How does an antibody grip a surface where greasy side chains, charges and exposed backbone lie side by side? That is the problem posed by this site on a THUMP domain-containing protein from Nitrospirota. Covering nonpolar groups is generally favorable, but any polar group buried along with them loses its water and needs a new partner.

Target sequence: METMLDSWNILATAKERDQRHLVRLLKRFGDFRWTRFLGVLIGRVEDHEAFFAQLQRHEEDEPGFLHPLAKLVPIEQTFAFTVDTFPVRLKEAVLGYAERIDSGSFYVRIERRGGAGEIHSQQLEQELDRTVCDALRARGETPSVDFKNPDLIVAVETIGEECGIGVLPRALRMRYPFVRVP

Starting antibody Fv: VH: QVQLVQSGAEVKKPGASVKVSCKASGYTFTVHTINWVRQATGQGLEWMGGMLGSGLLYGYAQKFQGRVTMTTNTAISTAYMELSSLRSEDTAVYYCVRTSKKPVNNRLTYFFDPWGQGTLVTVSS VL: QSVLTQPPSASGTPGQRVTISCSGSSSNIGRFYVSWYQQLPGTAPKLLIYSNNKRPSGVPDRFSGSKSGTSASLAIGGLQSEDEADYYCAAEDLSSVSSLVFGGGTRLTVL

Predicted complex (target, then binder):
Amino acid sequence: METMLDSWNILATAKERDQRHLVRLLKRFGDFRWTRFLGVLIGRVEDHEAFFAQLQRHEEDEPGFLHPLAKLVPIEQTFAFTVDTFPVRLKEAVLGYAERIDSGSFYVRIERRGGAGEIHSQQLEQELDRTVCDALRARGETPSVDFKNPDLIVAVETIGEECGIGVLPRALRMRYPFVRVP
Amino acid sequence: QVQLVQSGAEVKKPGASVKVSCKASGYTFTVHTINWVRQATGQGLEWMGGMLGSGLLYGYAQKFQGRVTMTTNTAISTAYMELSSLRSEDTAVYYCVRTSKKPVNNRLTYFFDPWGQGTLVTVSS
Amino acid sequence: QSVLTQPPSASGTPGQRVTISCSGSSSNIGRFYVSWYQQLPGTAPKLLIYSNNKRPSGVPDRFSGSKSGTSASLAIGGLQSEDEADYYCAAEDLSSVSSLVFGGGTRLTVL
């Protein structure tokens, strides 16, 4: 049974049934651990950009090096929650990223793992997009929701009773294709 | 400076309702939760409920479910708590208080700062 | 009923060091950070310690906080008569809808 890291700042997912290979690969670059969810790892790296650059260089030198890797999501903040507190804590945290959006395009993407009875992720995503837009428009900004190629994705990743939030700017996603959401 | 200023003391009869206001200044009202905490004379602090400044209910303590309503008005950065069907045991000082947050590494930590000055509600016949 | 357990009272003489304990569980103090509040007679509570051991601006360094396992402690060194107050601990709790749960409070008397 894996214990959750106190201060994880990265989430990784494995391609189908490759999680053993993935964890062995990633442990060369940082502190990575299993979660109780199949194919999902969390970890801590000292510098996100340096980590992504190292991975990309290895893939360029040896095509297929990243074969077991499905995605990486950089995480900036984490918080604990209960089923009852999740919507409020998430909205509070996501609104803190409004300044990174201003008049650009964005959307909020929630990937939930755990939490029996929590079935409203798509509804909550839509509510969060609207809430962020309303807050920004009240300040004179002109944000837009774009699901295809936004300036910024606000990524929300849960692991049981823990939630991590990070941001995926267009430049980062274009430079490192493995930094993405589904 | 961050400040919470509450409405003045109230005297009510049993069965009435009271609505206490809490005006915030010095921070972005919509991104923090305002909580209501009461304290009867000589007693401890009792959390009643909380609401995000943008209007999303955090929750109500079960003891007050059905009697308490919390609202906000974002245009004037003001939170409200209304308690109905008042009883003598509702006599207390009612505080509003903001949930503040600061990270330790990546993990957000939460604490109450600042507190309003308190509003005494006296329920007597 | 308070979720966190504090002694109902504490006392000391000027110049002494006094500690106030706060007992919780793995669902609160064992997992989360503790904050402490000072309530002087007739006034609102005031933040004294946050994130286990951090002092906000204006709080003297003779106040310190610590945490071990599922318990936390507030220490007051160089006790002064103006320290006579009620002290509350608080933390998040996985089984509560509240953003923080409180201890029952400790009344500190300066003899």

All structures and binding changes here are computed by a model, with nothing measured. Antibody residues carry H: or L: for the heavy or light chain, target residues have no prefix, and numbering is sequential along each chain.

At the start, CDR-H2 lies against the target helix bearing Val88, Arg89 and Glu92, CDR-H3 follows the strand around Thr78, and the light chain reaches Ala80, Arg89 and Glu162. Each step is made on, and compared with, the best design so far, called the reference.

What does H:Tyr110Asp do in CDR-H3? It makes a far poorer predicted binder. The tyrosine rests against Arg89, while the aspartate variant cannot be placed reliably on the target. An acid might seem a natural partner for arginine, but Glu92 is also nearby, so charge repulsion is a plausible cost.

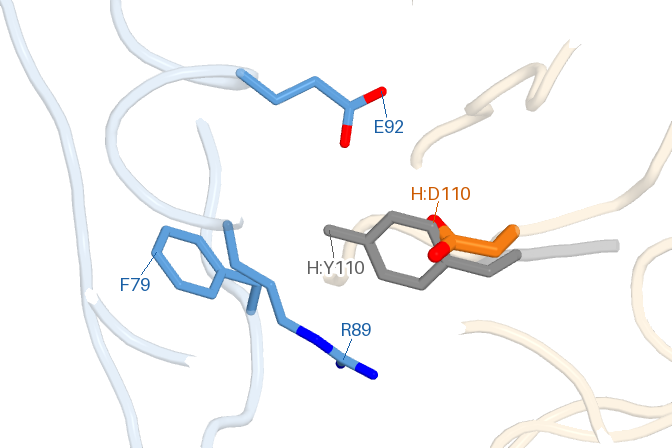
H:Tyr110Asp is shown near Phe79, Arg89 and Glu92, with the old side chain gray, the new one orange and target residues blue. Only one of the repeated predictions is pictured each time, with dashes for its possible hydrogen bonds; only those that persist from model to model count as bonds in the text.

How do H:Leu57Arg in CDR-H2 and L:Phe32Val in CDR-L1 fare together? The pair scores far below the reference. H:Leu57 only grazes Val88, and L:Phe32 leans on Ala80. The variant has no trustworthy bound structure. Adding charge near a nonpolar patch could hurt, as could shrinking the cover over Ala80, but the effects cannot be separated.

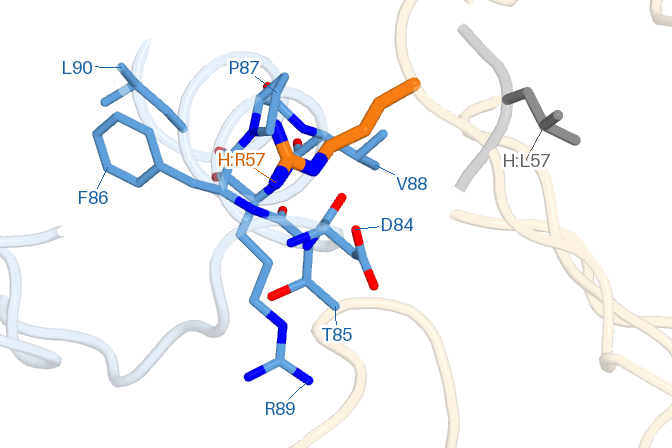
H:Leu57Arg is overlaid on the earlier pose beside Pro87, Val88 and Arg89.

What about L:Arg31Trp in CDR-L1? It ranks far worse. The arginine forms a salt bridge with Glu162, and with tryptophan the model settles on no dependable arrangement. A neutral ring offers plenty of surface, but probably cannot stand in for a positive charge facing a carboxylate.

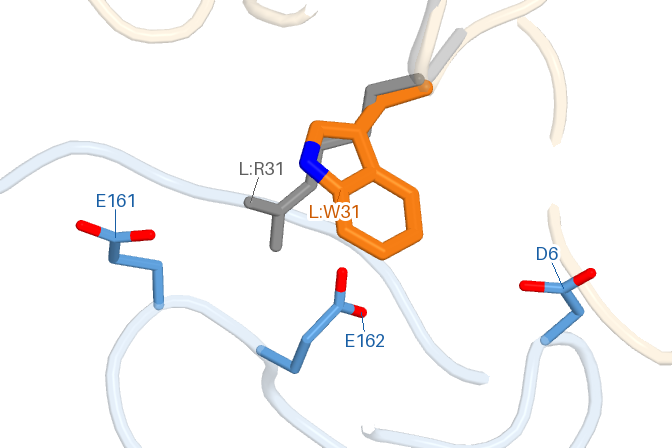
L:Arg31Trp is overlaid on the earlier pose near Asp6, Glu161 and Glu162.

What comes of pairing H:Val31Ile in CDR-H1 with H:Leu52Phe in CDR-H2? The modelled interface improves, and both replacements enter the reference. H:Ile31 keeps the valine's contact with Leu95 and extends to Glu99. H:Phe52 lies along Lys91 and Glu92 as the leucine does, but meets Leu95 in place of Val88.

The surroundings shift too. H:Thr28 gains hydrogen bonds to Glu99 and Arg139, and H:Thr30 to the Ala135 backbone, while H:Leu56 leaves Pro87 and Val88, and H:Tyr58 leaves Thr85. The larger side chains may reseat the heavy chain across the helices, though neither can be credited alone.

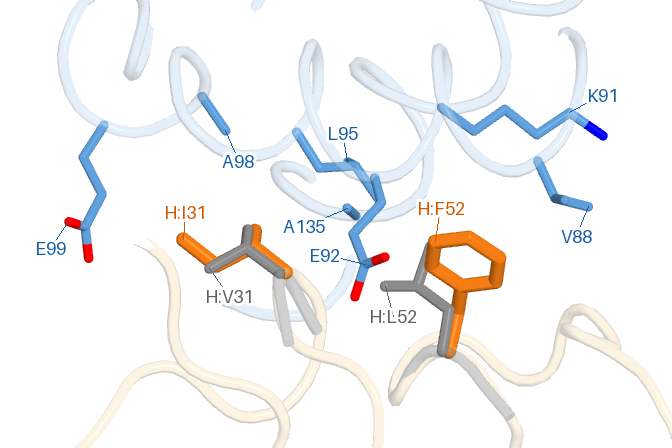
H:Leu52Phe and H:Val31Ile appear with Lys91, Glu92, Leu95 and Glu99, the old binder superimposed on the new pose.

How does H:Ile31Thr compare? It scores below the reference. Isoleucine sits against Leu95 and Glu99, whereas threonine only skims Leu95, Ala98 and Ala135. A new contact between H:Thr99 and Glu92 does not make up the difference. Both side chains branch at the beta carbon, so the likely loss is nonpolar bulk.

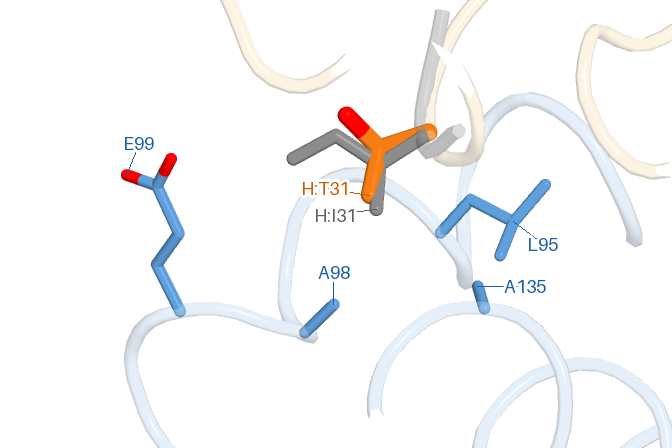
H:Ile31Thr is shown among Leu95, Ala98, Glu99 and Ala135.

What happens with H:Arg107Trp in CDR-H3? This replacement is predicted to destabilize the complex severely. The arginine makes the heavy chain's salt bridge to Glu162, and the tryptophan variant yields no reliable placement. Lost charge pairing is a reasonable explanation, although the ring may also be hard to accommodate.

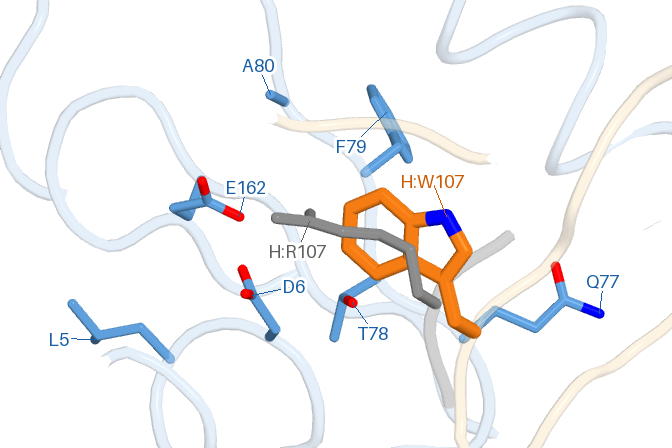
H:Arg107Trp is overlaid on the earlier pose near Thr78, Phe79, Ala80 and Glu162.

Where does H:Ser54Phe in CDR-H2 lead? It gives a better predicted binder and is carried forward. Serine has no lasting contact with the target, but phenylalanine reaches Thr131, Asp134 and Ala135, and H:Thr74 now meets Ala138. The ring appears to span a gap, covering helix surface that the small serine leaves open.

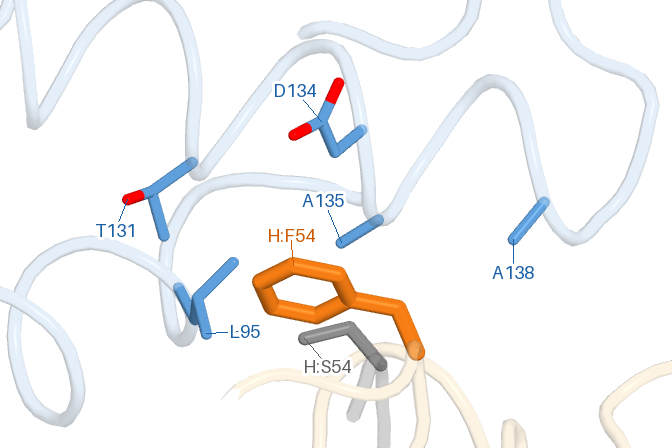
H:Ser54Phe is shown with Leu95, Thr131, Asp134, Ala135 and Ala138.

And H:Tyr58Gly, in the same loop? The modelled interface deteriorates sharply. In the reference, the tyrosine lies against Val88 and Glu92 and hydrogen-bonds to Arg89 and Glu92. Glycine retains just a faint touch on Val88. H:Phe52 also loses a Val88 contact it has by this stage, though L:Leu94 gains one with Phe81. Removing both ring and hydroxyl probably explains the drop, and glycine may loosen the loop as well.

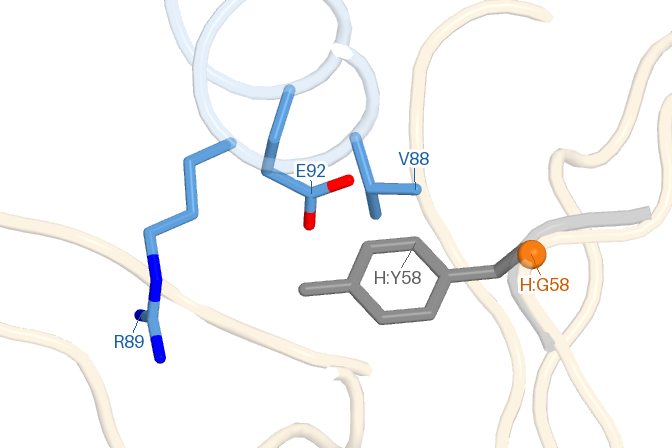
H:Tyr58Gly is shown beside Val88, Arg89 and Glu92.

What is the effect of H:Pro103Val in CDR-H3? The design ranks better and becomes the reference. Proline hardly reaches Glu76 and Gln77, while valine settles against Gln77. H:Leu108 picks up contact with Phe79, although H:Tyr58 gives up its hydrogen bond to Glu92. Valine's shape, or release from proline's backbone constraint, may help the loop fit the strand.

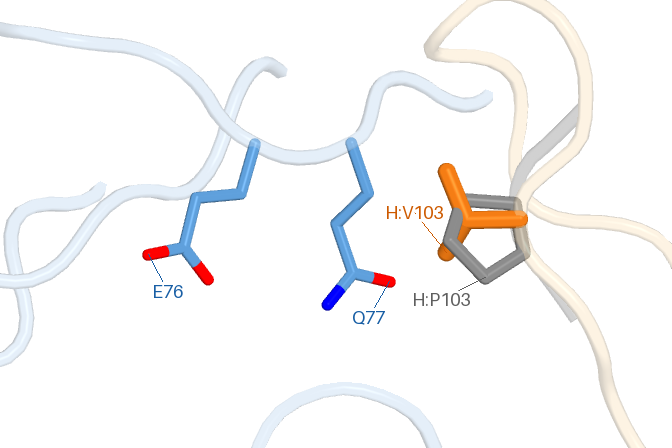
H:Pro103Val is shown next to Glu76 and Gln77.

How do H:Lys101Arg in CDR-H3 and L:Ser95Asn in CDR-L3 perform together? They score about level with the reference and are not kept. Lysine's hydrogen bond to the Glu92 backbone gives way to glancing arginine contacts with Glu92, Leu95 and Gly96. The asparagine just brushes Thr82, where serine has no steady partner. Gains elsewhere may compensate: H:Thr28 hydrogen-bonds to Arg139, and H:Arg107 meets Phe79.

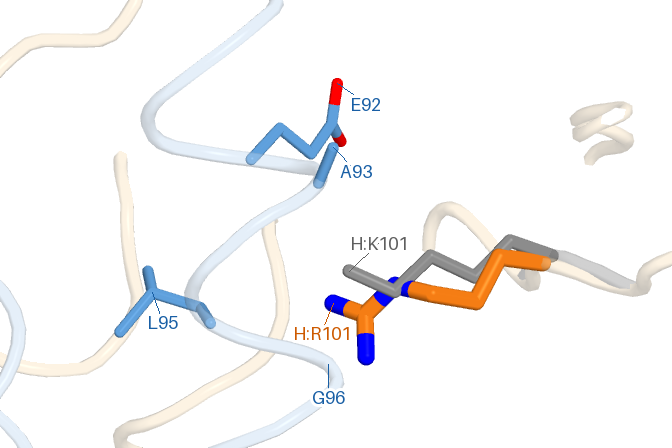
H:Lys101Arg is shown with Glu92, Ala93, Leu95 and Gly96.

What does L:Arg31Asn do? It ranks far worse. The reference arginine contacts Ala80 as well as pairing with Glu162, and the model cannot position the variant with any certainty. Since a small polar amide fares poorly just as a large aromatic does, this position seems to need positive charge with a long reach.

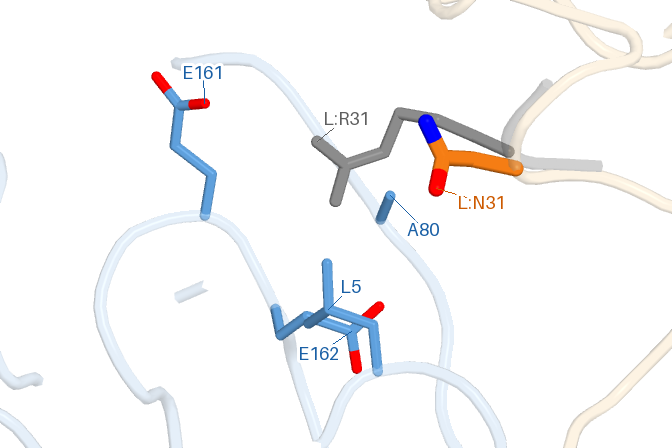
L:Arg31Asn is overlaid on the earlier pose near Leu5, Ala80, Glu161 and Glu162.

What about H:Lys101Arg alone? Predicted binding is essentially unchanged, so lysine stays. This time arginine preserves the hydrogen bond to the Glu92 backbone. H:Tyr58 regains its bond to Glu92 and H:Arg107 touches Phe79, with no clear benefit. Either long, basic side chain apparently serves here.

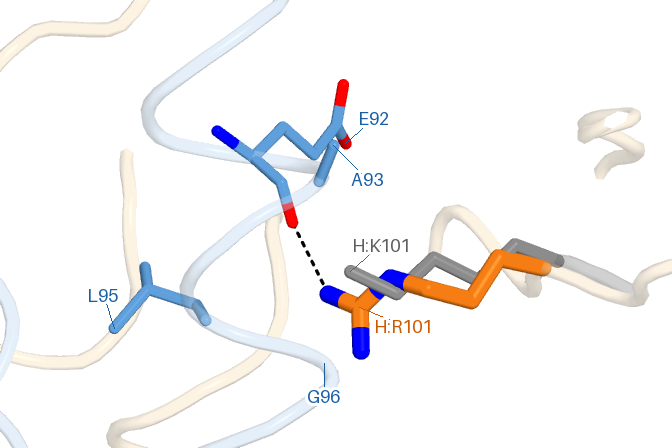
H:Lys101Arg appears beside Glu92, Ala93, Leu95 and Gly96.

How does the complex respond to H:Tyr110Leu? It scores about the same, and the reference stands. The tyrosine now rests on Glu92, which leucine scarcely reaches. H:Tyr58 also loses its packing there, but H:Lys101 closes in and forms a salt bridge with Glu92, perhaps offsetting the losses. The ring looks dispensable in this setting, suggesting that aspartate's earlier trouble lies in its charge or polarity.

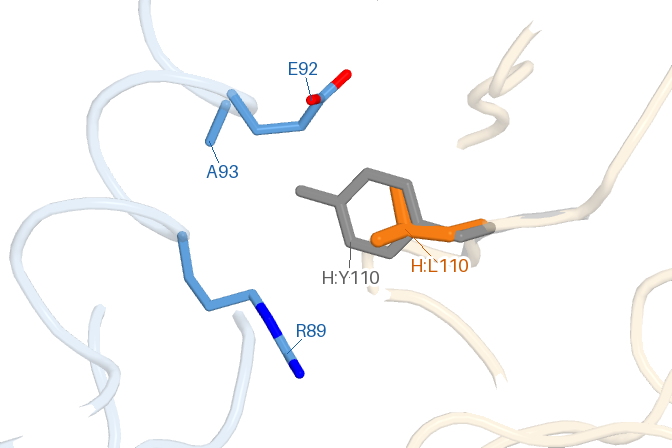
H:Tyr110Leu is shown near Arg89, Glu92 and Ala93.

What if H:Thr33Ala in CDR-H1 accompanies H:Lys101Arg? The ranking hardly moves, and neither is adopted. Alanine gives up threonine's hydrogen bond to Glu92, and arginine trades lysine's bond to that residue's backbone for contact with Gly96. H:Thr30 loses packing with Ala135, and H:Phe52 with Val88 and Lys91. In return, H:Phe54 reaches Leu95, H:Tyr58 hydrogen-bonds to Glu92, and H:Arg107 to Thr78. The exchanges seem to cancel.

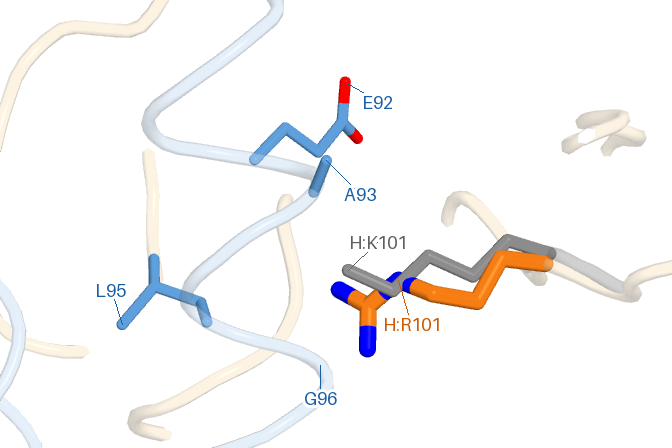
H:Lys101Arg is drawn with Glu92, Ala93, Leu95 and Gly96.

What follows from H:Leu108Val in CDR-H3? The result is a poorer predicted binder. Leucine fits against Gln77, Phe79 and Ala93, of which valine keeps only Gln77. The backbone hydrogen bond with Thr78 survives, but H:Lys101 loses its bond to the Glu92 backbone. Valine, one carbon smaller, is probably too short to fill the space between strand and helix.

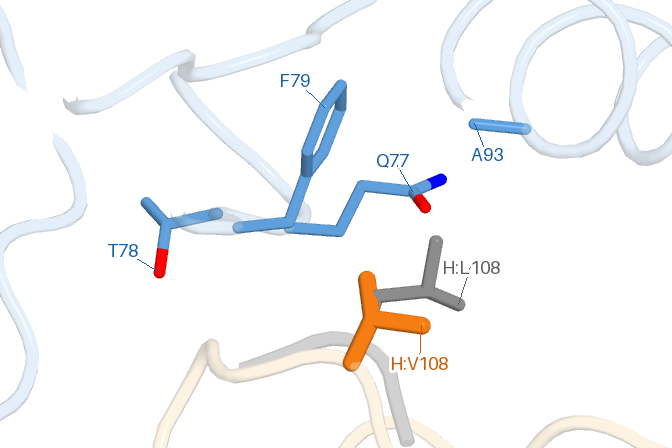
H:Leu108Val is shown among Gln77, Thr78, Phe79 and Ala93.

The best design overall carries H:Val31Ile, H:Leu52Phe, H:Ser54Phe and H:Pro103Val. It ranks far better than the start, and its interface is predicted with confidence.

Final design: VH: QVQLVQSGAEVKKPGASVKVSCKASGYTFTIHTINWVRQATGQGLEWMGGMFGFGLLYGYAQKFQGRVTMTTNTAISTAYMELSSLRSEDTAVYYCVRTSKKVVNNRLTYFFDPWGQGTLVTVSS VL: QSVLTQPPSASGTPGQRVTISCSGSSSNIGRFYVSWYQQLPGTAPKLLIYSNNKRPSGVPDRFSGSKSGTSASLAIGGLQSEDEADYYCAAEDLSSVSSLVFGGGTRLTVL

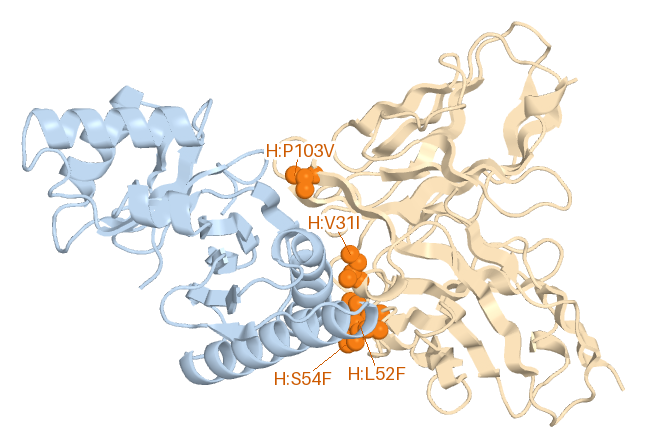
The whole final complex is shown with the target pale blue, the binder pale orange and the side chains that differ from the start as orange spheres.

For this target, the predictions favor substantial nonpolar side chains over the helices: isoleucine at H:31 near Leu95 and Glu99, and phenylalanine at H:54 against Thr131, Asp134 and Ala135. H:Phe52 fits this pattern, though it is never tested alone. H:Tyr58 supplies both a ring for Val88 and a hydrogen bond to Arg89, which also pairs with the unvaried L:Glu92.

Along the strand, the modelled H:Asn106 and H:Leu108 pair backbone to backbone with Thr78. The favored side chains here are valine at H:103 against Gln77, and a leucine at H:108 long enough to reach Phe79 and Ala93. At Glu162, the predictions favor keeping arginine at both L:31 and H:107.

There is more latitude at H:101, which takes lysine or arginine, and at H:110, which takes tyrosine or leucine. The changes to avoid, by these predictions, are neutral replacements for the arginines facing Glu162, an acid at H:110, and smaller side chains at H:31, H:58 or H:108 that give up their packing.